Researcher: The starting design is an antibody Fv against a putative pterin-4-alpha-carbinolamine dehydratase from Anaerolinea thermolimosa.

Target: MPDLHLMKCVPCHGQVLPLTRDEITSLLPQVGTWNLVEERGELRLQRRVKTSGFRGAIKLANQIAEIAEQEDHHPSMLVEYGWLTITWWTHAIGGLHKNDFIMAAKTDQLIEDLR

Starting design: VH: EVKLVESGGGLVQPGGSLKLSCATSGFTFSEYNMYWVRQNSEKRLEWVAFISNDGSLIFYADIVKGRFTISRDNAKNTLYLQMSRLKSEDTAMYYCTRGLNLKAFPHEIHHIFKDWGQGTLVTVSA VL: DIQMTQTTSSLSASLGDRVTISCRASQDISDDLNWYQQKPDGTVKLLIFYAVALASGVPSRFSGSGSGTDYSLTISNLEQEDIATYFCQQSHSLPLTFGGGTKLEIL

Modelled complex:
């Protein structure tokens, strides 16, 4: 399995089906820090990250925004004092695409690089 | 808000019949597979029946086959369970449940009891 | 038929504890394992599906793990509202079957 954080996102159209359970299971080990969650009937990848206060959460969110713009694939983020919750899913298909795993892995690499 | 409200339970003698209803709201009923699940007095949970979103596929637990009929009316957003030739072992709380969003899980049927009603009690006693 | 076994029928723990509830299938169920919470008033809700996926509205202190025949539900930082009976259920093959339940009480 190629390293996800090194891959590039591809355009995703609403005609593409969400990943199968088997595809998700094969990808999850590369993003083990992320939780598989269901929200409003749709699967998502979610990670809650401890940060240095509210400003630290904002700073991390801005850095994630940069990789999201580079790949043209965008998360939701919840900023709280000392925490950032990042959620990846593909709105156009109502679920998970390989892009979401790629972005979760890139997010992990970004966080690791900031140590 | 997703609501599932069961009704039609009651006391019935062995050999009798009852028809349970489950009125639904807060979601597009025709996009979901539906189930009946029961819980006996020993608190054991047991799947009873399944019906697909369009009614084309139906499955029953062996112990109710030939006696129970699951059906749905998508125009009325209502699930039904017709129970016949009732036995004492059919005494249970009967729950209506809905499955996953079929649009989000399109590849195969995933039998998961996502949302539950509060149940309706059926007592079969002489 | 696939039998689901929860060997612990009753469990007591203190607020703030980490609790693990086990479930075993009689054959490999390929992560087709769901967890349900039943409150004392009879209310039932889905906690976990696909062995690890957290259902909407379920606190992150709940997590699922396991594979093959052996699965676990973990509750970290136990709270008063977690007093309930917990059931596992397999979705691998018909008939759909449940474990016998594990009743959690808080000391």
């Amino acid at each position: 399995m190629p390293d996800l954080h090194l891959m590039k996102c591809v355009p995703c159209h609403g005609q593409v089906l969400p990943l199968t359970r088997d595809e998700i299971t094969s990808l999850l080990p590369q993003v083990g820090t992320w939780n598989l969650v269901e929200e409003r009937g749709e699967l998502r990848l979610q990670r809650r990250v401890k940060t240095s206060g509210f400003r630290g959460a904002i700073k991390l969110a801005n850095q994630i925004a940069e990789i999201a713009e580079q790949e043209d694939h965008h998360p939701s983020m919840l900023v709280e004092y000392g925490w950032l919750t990042i959620t990846w899913w593909t709105h156009a298909i109502g679920g998970l695409h390989k892009n979401d795993f790629i972005m979760a892995a890139k997010t992990d690499q970004l966080i690791e690089d900031l140590r | 808000e997703v609501k599932l409200v069961e009704s039609g339970g009651g006391l019935v003698q062995p050999g009798g019949s009852l028809k349970l209803s489950c009125a639904t709201s807060g979601f597009t009923f025709s996009e979901y597979n539906m189930y009946w699940v029961r819980q006996n007095s020993e608190k054991r949970l047991e799947w009873v029946a399944f019906i697909s979103n369009d009614g084309s596929l139906i499955f029953y637990a062996d112990i109710v086959k030939g006696r129970f009929t699951i059906s749905r009316d998508n125009a009325k957003n209502t699930l039904y369970l017709q129970m016949s030739r009732l036995k004492s072992e059919d005494t249970a709380m009967y729950y209506c449940t809905r499955g996953l969003n079929l649009k989000a899980f399109p590849h195969e049927i995933h039998h998961i009891f996502k949302d539950w009603g509060q149940g309706t009690l059926v007592t079969v006693s002489a | 038929d696939i039998q689901m076994t929860q060997t612990t029928s009753s469990l007591s723990a203190s607020l703030g504890d980490r609790v693990t509830i086990s479930c075993r299938a009689s054959q490999d169920i390929s992560d087709d394992l769901n967890w349900y919470q039943q409150k004392p008033d009879g209310t039932v809700k889905l906690l976990i599906f696909y062995a690890v996926a957290l259902a909407s509205g379920v606190p992150s202190r709940f997590s699922g793990s396991g594979s093959g025949t052996d699965y676990s539900l973990t509750i970290s930082n136990l709270e008063q509202e977690d007093i309930a009976t917990y059931f596992c259920q397999q979705s691998h093959s018909l008939p759909l079957t449940f474990g016998g339940g594990t009743k959690l009480e808080i000391l």

How does it sit?

Modeller: Every structure and outcome here is computed, with no assay behind it. Numbering is sequential along each chain, and residues given no chain are the target's.

Light-chain CDR-L2 lies along the target's L36–E38 strand, where light-chain L54 and S56 make backbone hydrogen bonds. Light-chain F49 rests against E38 and L43, while light-chain D32 and Y50 hold the helical R21 by salt bridge and packing. Heavy-chain CDR-H3 reaches L17, P18, T20, E38 and L43.

Researcher: The first step is heavy-chain N101Y/A104T with light-chain A53G/S56L. Heavy-chain N101 has no steady contact and A104 grazes target loops; light-chain A53 meets L36 and S56 bonds to E38. Is binding tightened or loosened?

Modeller: Greatly loosened, by the look of the prediction. No reliable pose emerges. Disturbing the strand contacts may contribute, but no change is isolated.

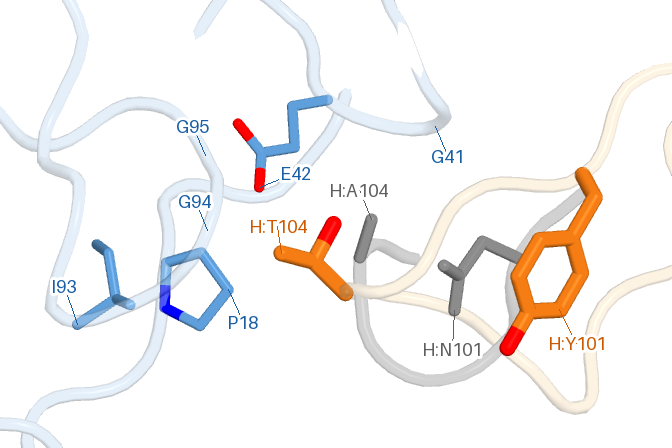
Heavy-chain A104T/N101Y near P18, G41 and E42, with old side chains gray, new ones orange and target residues blue. The close-ups each come from a single predicted structure, whose polar contacts are dashed; the text counts only contacts that most of the models share.

Researcher: Next is heavy-chain A104H with light-chain F49H/V52W/L54A. Heavy-chain A104 skims P18 and G41; light-chain F49, V52 and L54 line the strand. What is the net effect?

Modeller: A large predicted loss, with no dependable placement. Replacing light-chain F49 and L54 plausibly strips hydrophobic cover from L43 and V37.

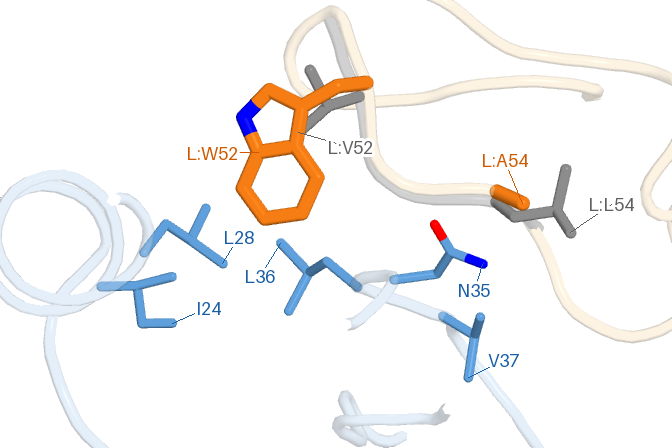
Light-chain L54A/V52W overlaid on the earlier pose, near L36 and V37.

Researcher: Take heavy-chain E108S with light-chain S30D/A55G/S56N. Heavy-chain E108 has no steady partner; light-chain S30 brushes R21, and A55 and S56 adjoin E38. Which way does affinity move?

Modeller: Sharply downward in the prediction, and the pose is uncertain. Glycine might make the strand-pairing backbone too flexible.

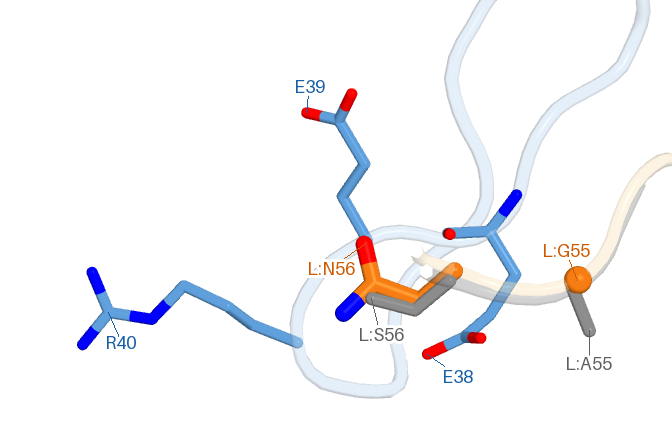
Light-chain S56N/A55G overlaid on the earlier pose, near E38 and E39.

Researcher: Light-chain I29V trims a residue with no steady target contact. Tighter or looser?

Modeller: Seemingly neither, as modelled. Valine makes no contact either, so the missing methyl probably matters little. The starting design remains the running best.

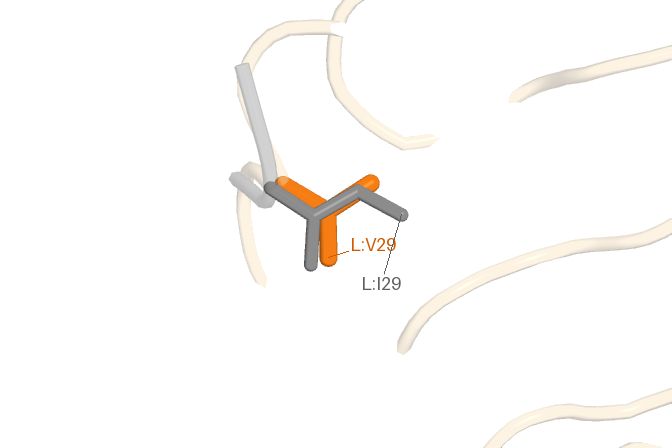
Light-chain I29V, with no target residue close enough to draw.

Researcher: Now heavy-chain A104L with light-chain A53S/L54V/A55G. The heavy-chain alanine skims G41 and E42, and the light-chain trio follows L36–E38. What is the net result?

Modeller: A large computed loss, without a trustworthy pose. Rewriting three consecutive residues may upset the backbone pairing, though the heavy-chain change could share the blame.

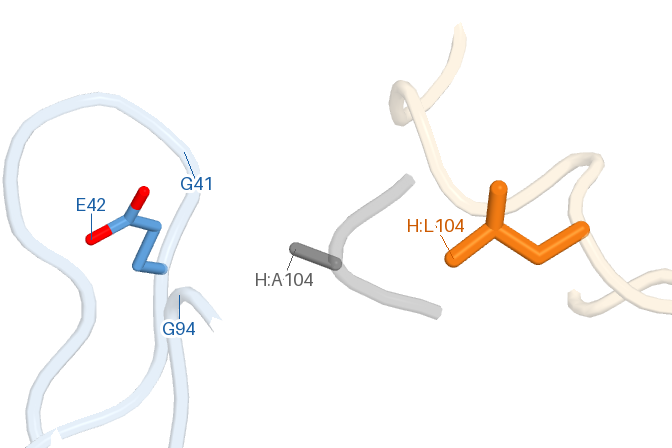
Heavy-chain A104L overlaid on the earlier pose, near G41, E42 and G94.

Researcher: Consider heavy-chain H107K with light-chain S30K. The histidine lies against L17 and T20 and bonds to the P18 backbone; the serine brushes R21. Where does affinity go?

Modeller: Upward, in the prediction, and both changes carry forward. The pose shifts. Heavy-chain K107 has no steady contact, and heavy-chain P106 and K114 lose packing. In exchange, heavy-chain L102 settles against G41 and L43, heavy-chain K103 pairs backbones with G41, and light-chain K30 makes a backbone hydrogen bond to R21. The gain probably comes from this reseating, with neither lysine separately credited.

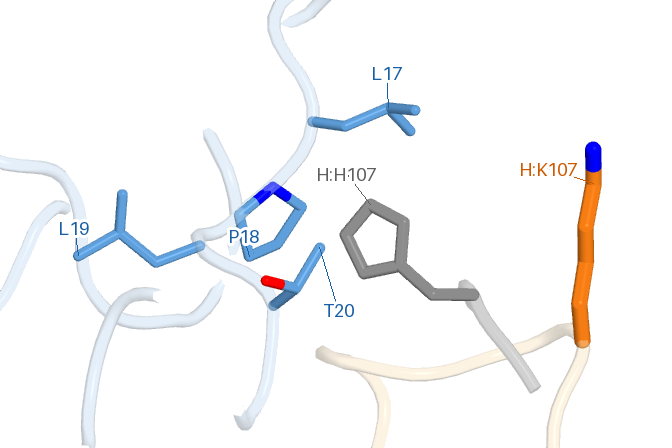
Heavy-chain H107K beside L17, P18 and T20.

Researcher: Heavy-chain N101H replaces an asparagine that now just reaches G41. Does binding tighten or loosen?

Modeller: It is predicted to loosen greatly, leaving no reliable pose. So faint a contact does not explain that.

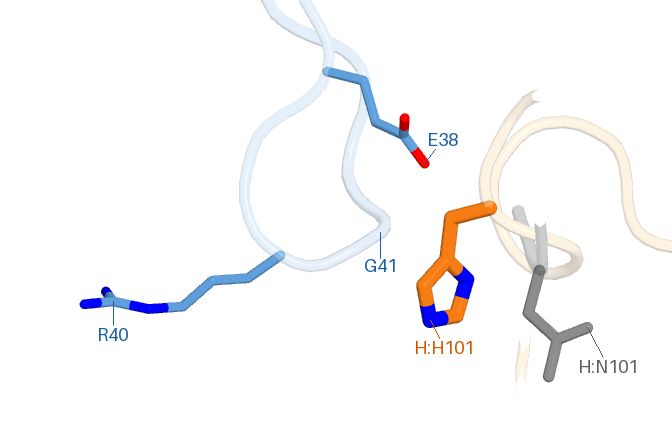
Heavy-chain N101H near E38, R40 and G41.

Researcher: Next, heavy-chain E108Q/K114H with light-chain D31Y/Y50Q. Heavy-chain E108 has no steady contact and K114 grazes E38; light-chain D31 grazes R21 and T25, and Y50 lies against R21. The net effect?

Modeller: A large predicted loss. Light-chain Y31 packs against R21 and T25, and light-chain Q50 hydrogen-bonds to R21, but heavy-chain L102 leaves G41 and heavy-chain A104 trades P18 for L43. The arginine may prefer its original acidic and aromatic neighbours.

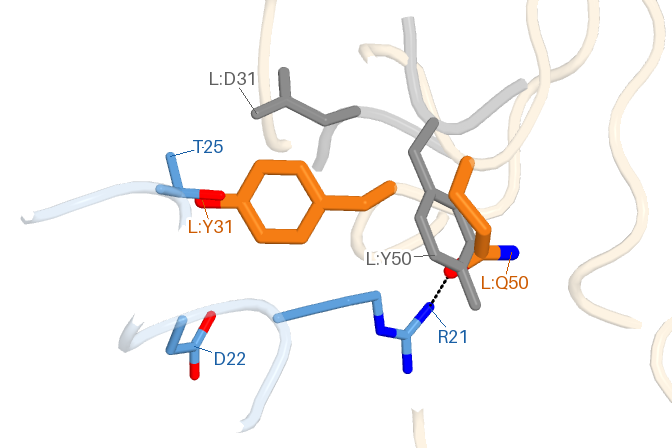
Light-chain D31Y/Y50Q near R21, D22 and T25.

Researcher: Then heavy-chain N101G/F105H with light-chain Y50F/V52L. Heavy-chain N101 skims G41 and F105 covers T20, R21 and L43; light-chain Y50 meets R21 and V52 skims L28 and L36. Which direction for affinity?

Modeller: Far downward, as computed, with no convincing placement. Histidine may be too polar to replace phenylalanine, among other possible causes.

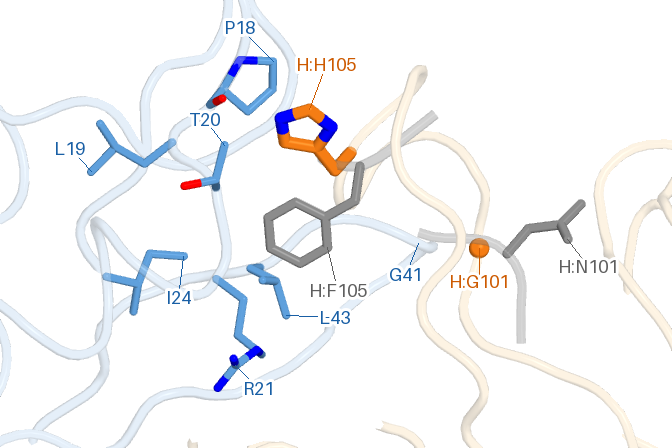
Heavy-chain F105H/N101G near T20, R21, G41 and L43.

Researcher: Heavy-chain N101R changes that same asparagine at the edge of G41. Tightened or loosened?

Modeller: Tightened, by the prediction, and it joins the running best. Arginine itself only grazes G41, but heavy-chain K103 gains a hydrogen bond to the R40 backbone, and heavy-chain F105 exchanges R21 for P18. The effect looks indirect, perhaps through a loop shape that this flexible side chain permits and histidine does not.

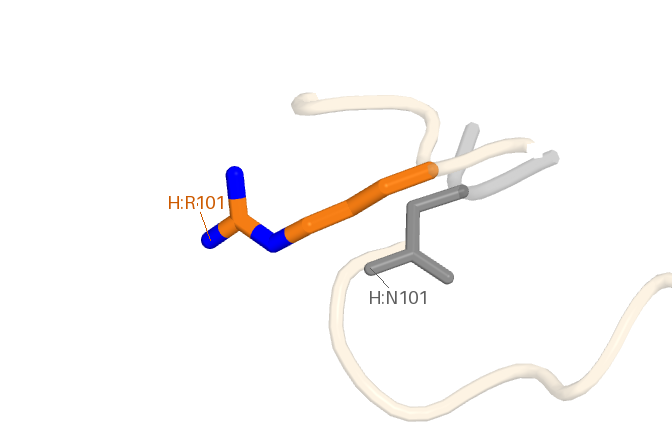
Heavy-chain N101R, with no target residue close enough to draw.

Researcher: Take heavy-chain L102T/K103H with light-chain A53F/L54W. The heavy-chain pair grips R40–L43, including a salt bridge to E42; the light-chain pair follows L36–E38. What is the net effect?

Modeller: A large modelled loss and no dependable pose. Histidine is a poor stand-in for lysine's charge, and two aromatics may crowd the strand.

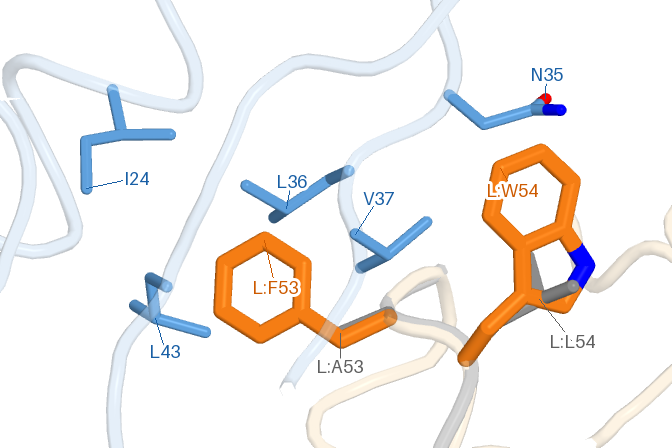
Light-chain L54W/A53F overlaid on the earlier pose, near L36, V37 and L43.

Researcher: Heavy-chain E31K/G99E alters two residues without steady target contacts. Where does affinity move?

Modeller: It stays about level in the prediction, so neither is kept. Both remain off the target. The newly gained R40 and P18 contacts disappear, suggesting they are dispensable.

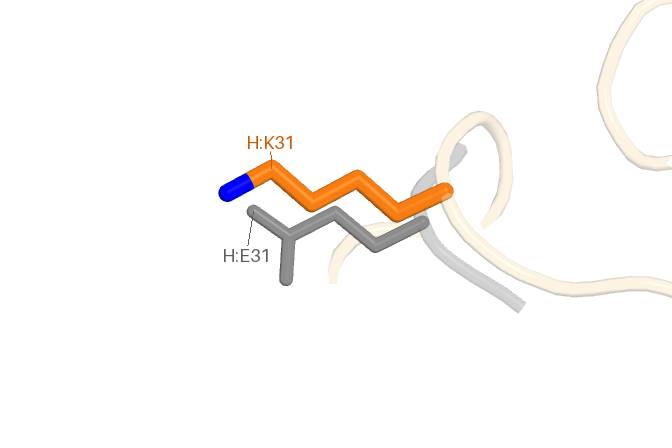
Heavy-chain E31K, with no target residue close enough to draw.

Researcher: Now heavy-chain K103N with light-chain A55Y. The lysine bonds to R40, G41 and E42; the alanine brushes E38. Tighter or looser?

Modeller: Much looser, it is predicted, with the pose unresolved. Asparagine cannot form the E42 salt bridge, although tyrosine's bulk could also be responsible.

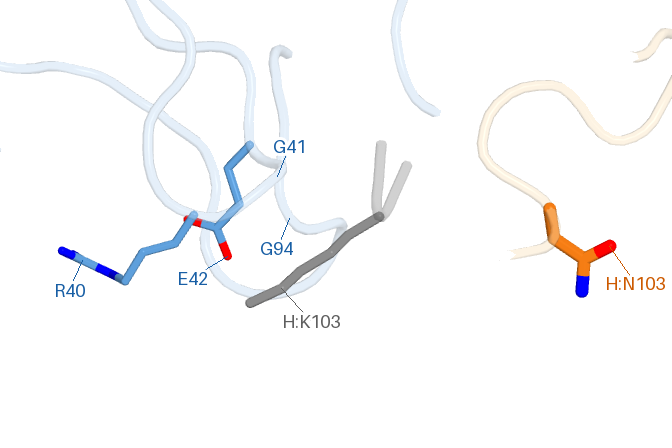
Heavy-chain K103N overlaid on the earlier pose, near R40, G41 and E42.

Researcher: Heavy-chain D54N/L57K/G99E/H110N changes CDR-H2 and CDR-H3 residues that lack steady target contacts. What is the net result?

Modeller: A predicted net gain, and all four carry forward. None gains a steady contact, and the same R40 and P18 contacts drop away, so the contacts do not explain it.

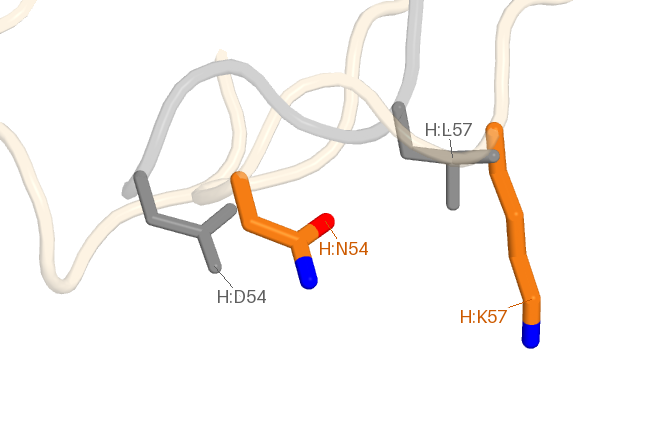
Heavy-chain D54N/L57K, with no target residue close enough to draw.

Researcher: Next, heavy-chain R101Q/A104L with light-chain D31V/Y50G. Heavy-chain R101 skims G41 and A104 meets P18; light-chain D31 and Y50 both engage R21. Which way does affinity go?

Modeller: Downward, as modelled. Heavy-chain L104 adds I93 and heavy-chain E108 forms a salt bridge with R21. However, light-chain V31, G50 and D32 all lose hold of R21, and heavy-chain L102 leaves G41. The new contacts apparently fail to compensate.

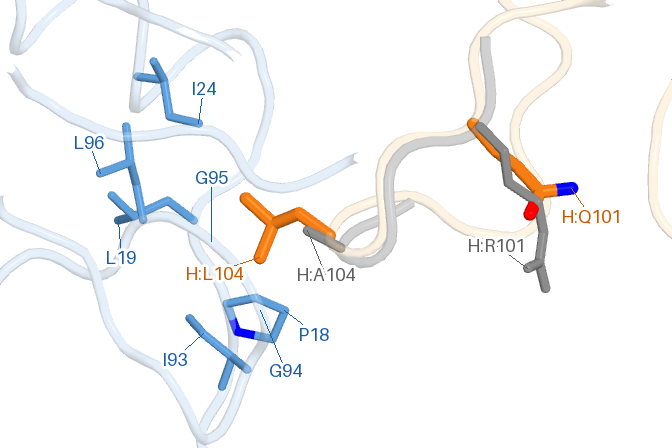
Heavy-chain A104L/R101Q near P18, I93 and G94.

Researcher: Consider heavy-chain K103D with light-chain Y50L. The lysine pairs with G41 and E42; the tyrosine rests against R21. Is binding tightened or loosened?

Modeller: Greatly loosened in the prediction, with no reliable pose. Aspartate would be expected to repel E42, and leucine offers R21 no aromatic face; either could matter.

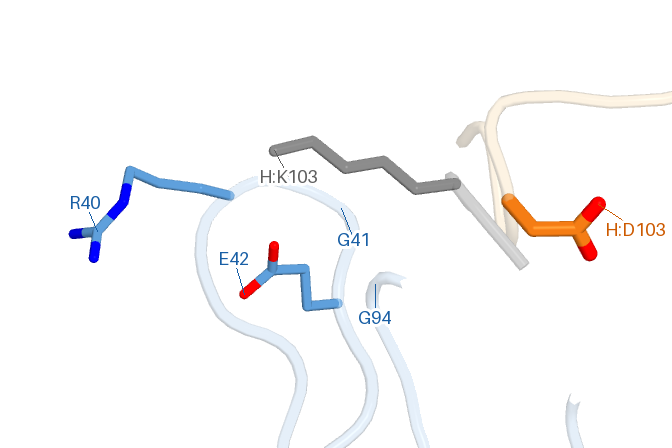
Heavy-chain K103D overlaid on the earlier pose, near R40, G41 and E42.

Researcher: Take heavy-chain F105D with light-chain D31I. The phenylalanine covers L19 and T20; the aspartate makes a backbone hydrogen bond to R21. The net effect?

Modeller: A predicted net loss. Light-chain I31 packs against R21 and T25, but heavy-chain D105 only grazes T20, and heavy-chain L102 loses L43. A small charged group probably cannot replace the ring's packing.

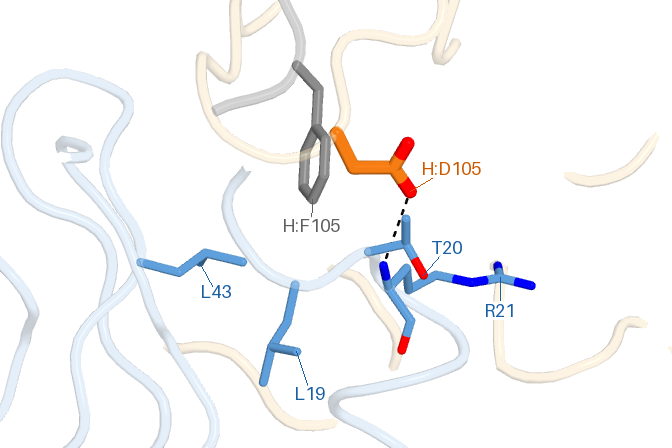
Heavy-chain F105D near L19, T20, R21 and L43.

Researcher: Which design is best overall?

Modeller: The one carrying heavy-chain D54N/L57K/G99E/N101R/H107K/H110N and light-chain S30K. It has a confidently modelled interface and is predicted to bind far better than the start.

Final design: VH: EVKLVESGGGLVQPGGSLKLSCATSGFTFSEYNMYWVRQNSEKRLEWVAFISNNGSKIFYADIVKGRFTISRDNAKNTLYLQMSRLKSEDTAMYYCTRELRLKAFPKEINHIFKDWGQGTLVTVSA VL: DIQMTQTTSSLSASLGDRVTISCRASQDIKDDLNWYQQKPDGTVKLLIFYAVALASGVPSRFSGSGSGTDYSLTISNLEQEDIATYFCQQSHSLPLTFGGGTKLEIL

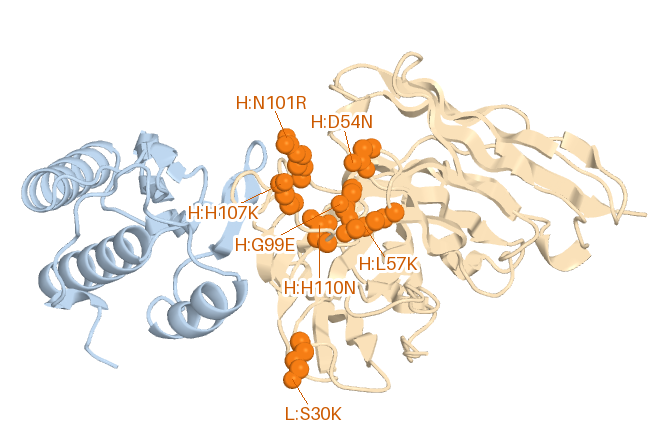
The final complex, target pale blue and binder pale orange, with side chains that differ from the start as orange spheres.

Researcher: What does this target want from a binder?

Modeller: The predictions favor three anchors. Along the L36–E38 strand, keep small light-chain A53 and the backbone pairing of light-chain L54 and S56, with aromatic light-chain F49 over E38 and L43. Around R21, keep acidic light-chain D32, aromatic Y50 and the backbone bonds from K30 and D31. At the G41–L43 turn, keep hydrophobic heavy-chain L102 and positive K103 for E42. Alongside these, heavy-chain L100 covers E38, A104 meets P18, and aromatic F105 covers L19 and T20.

Heavy-chain position 101 favors arginine over asparagine, and disfavors histidine. Avoid remodelling CDR-L2, removing the charge at heavy-chain 103, or trading the R21 contacts for bulk. Those warnings rest on combined changes, so they identify sensitive regions more securely than individual residues.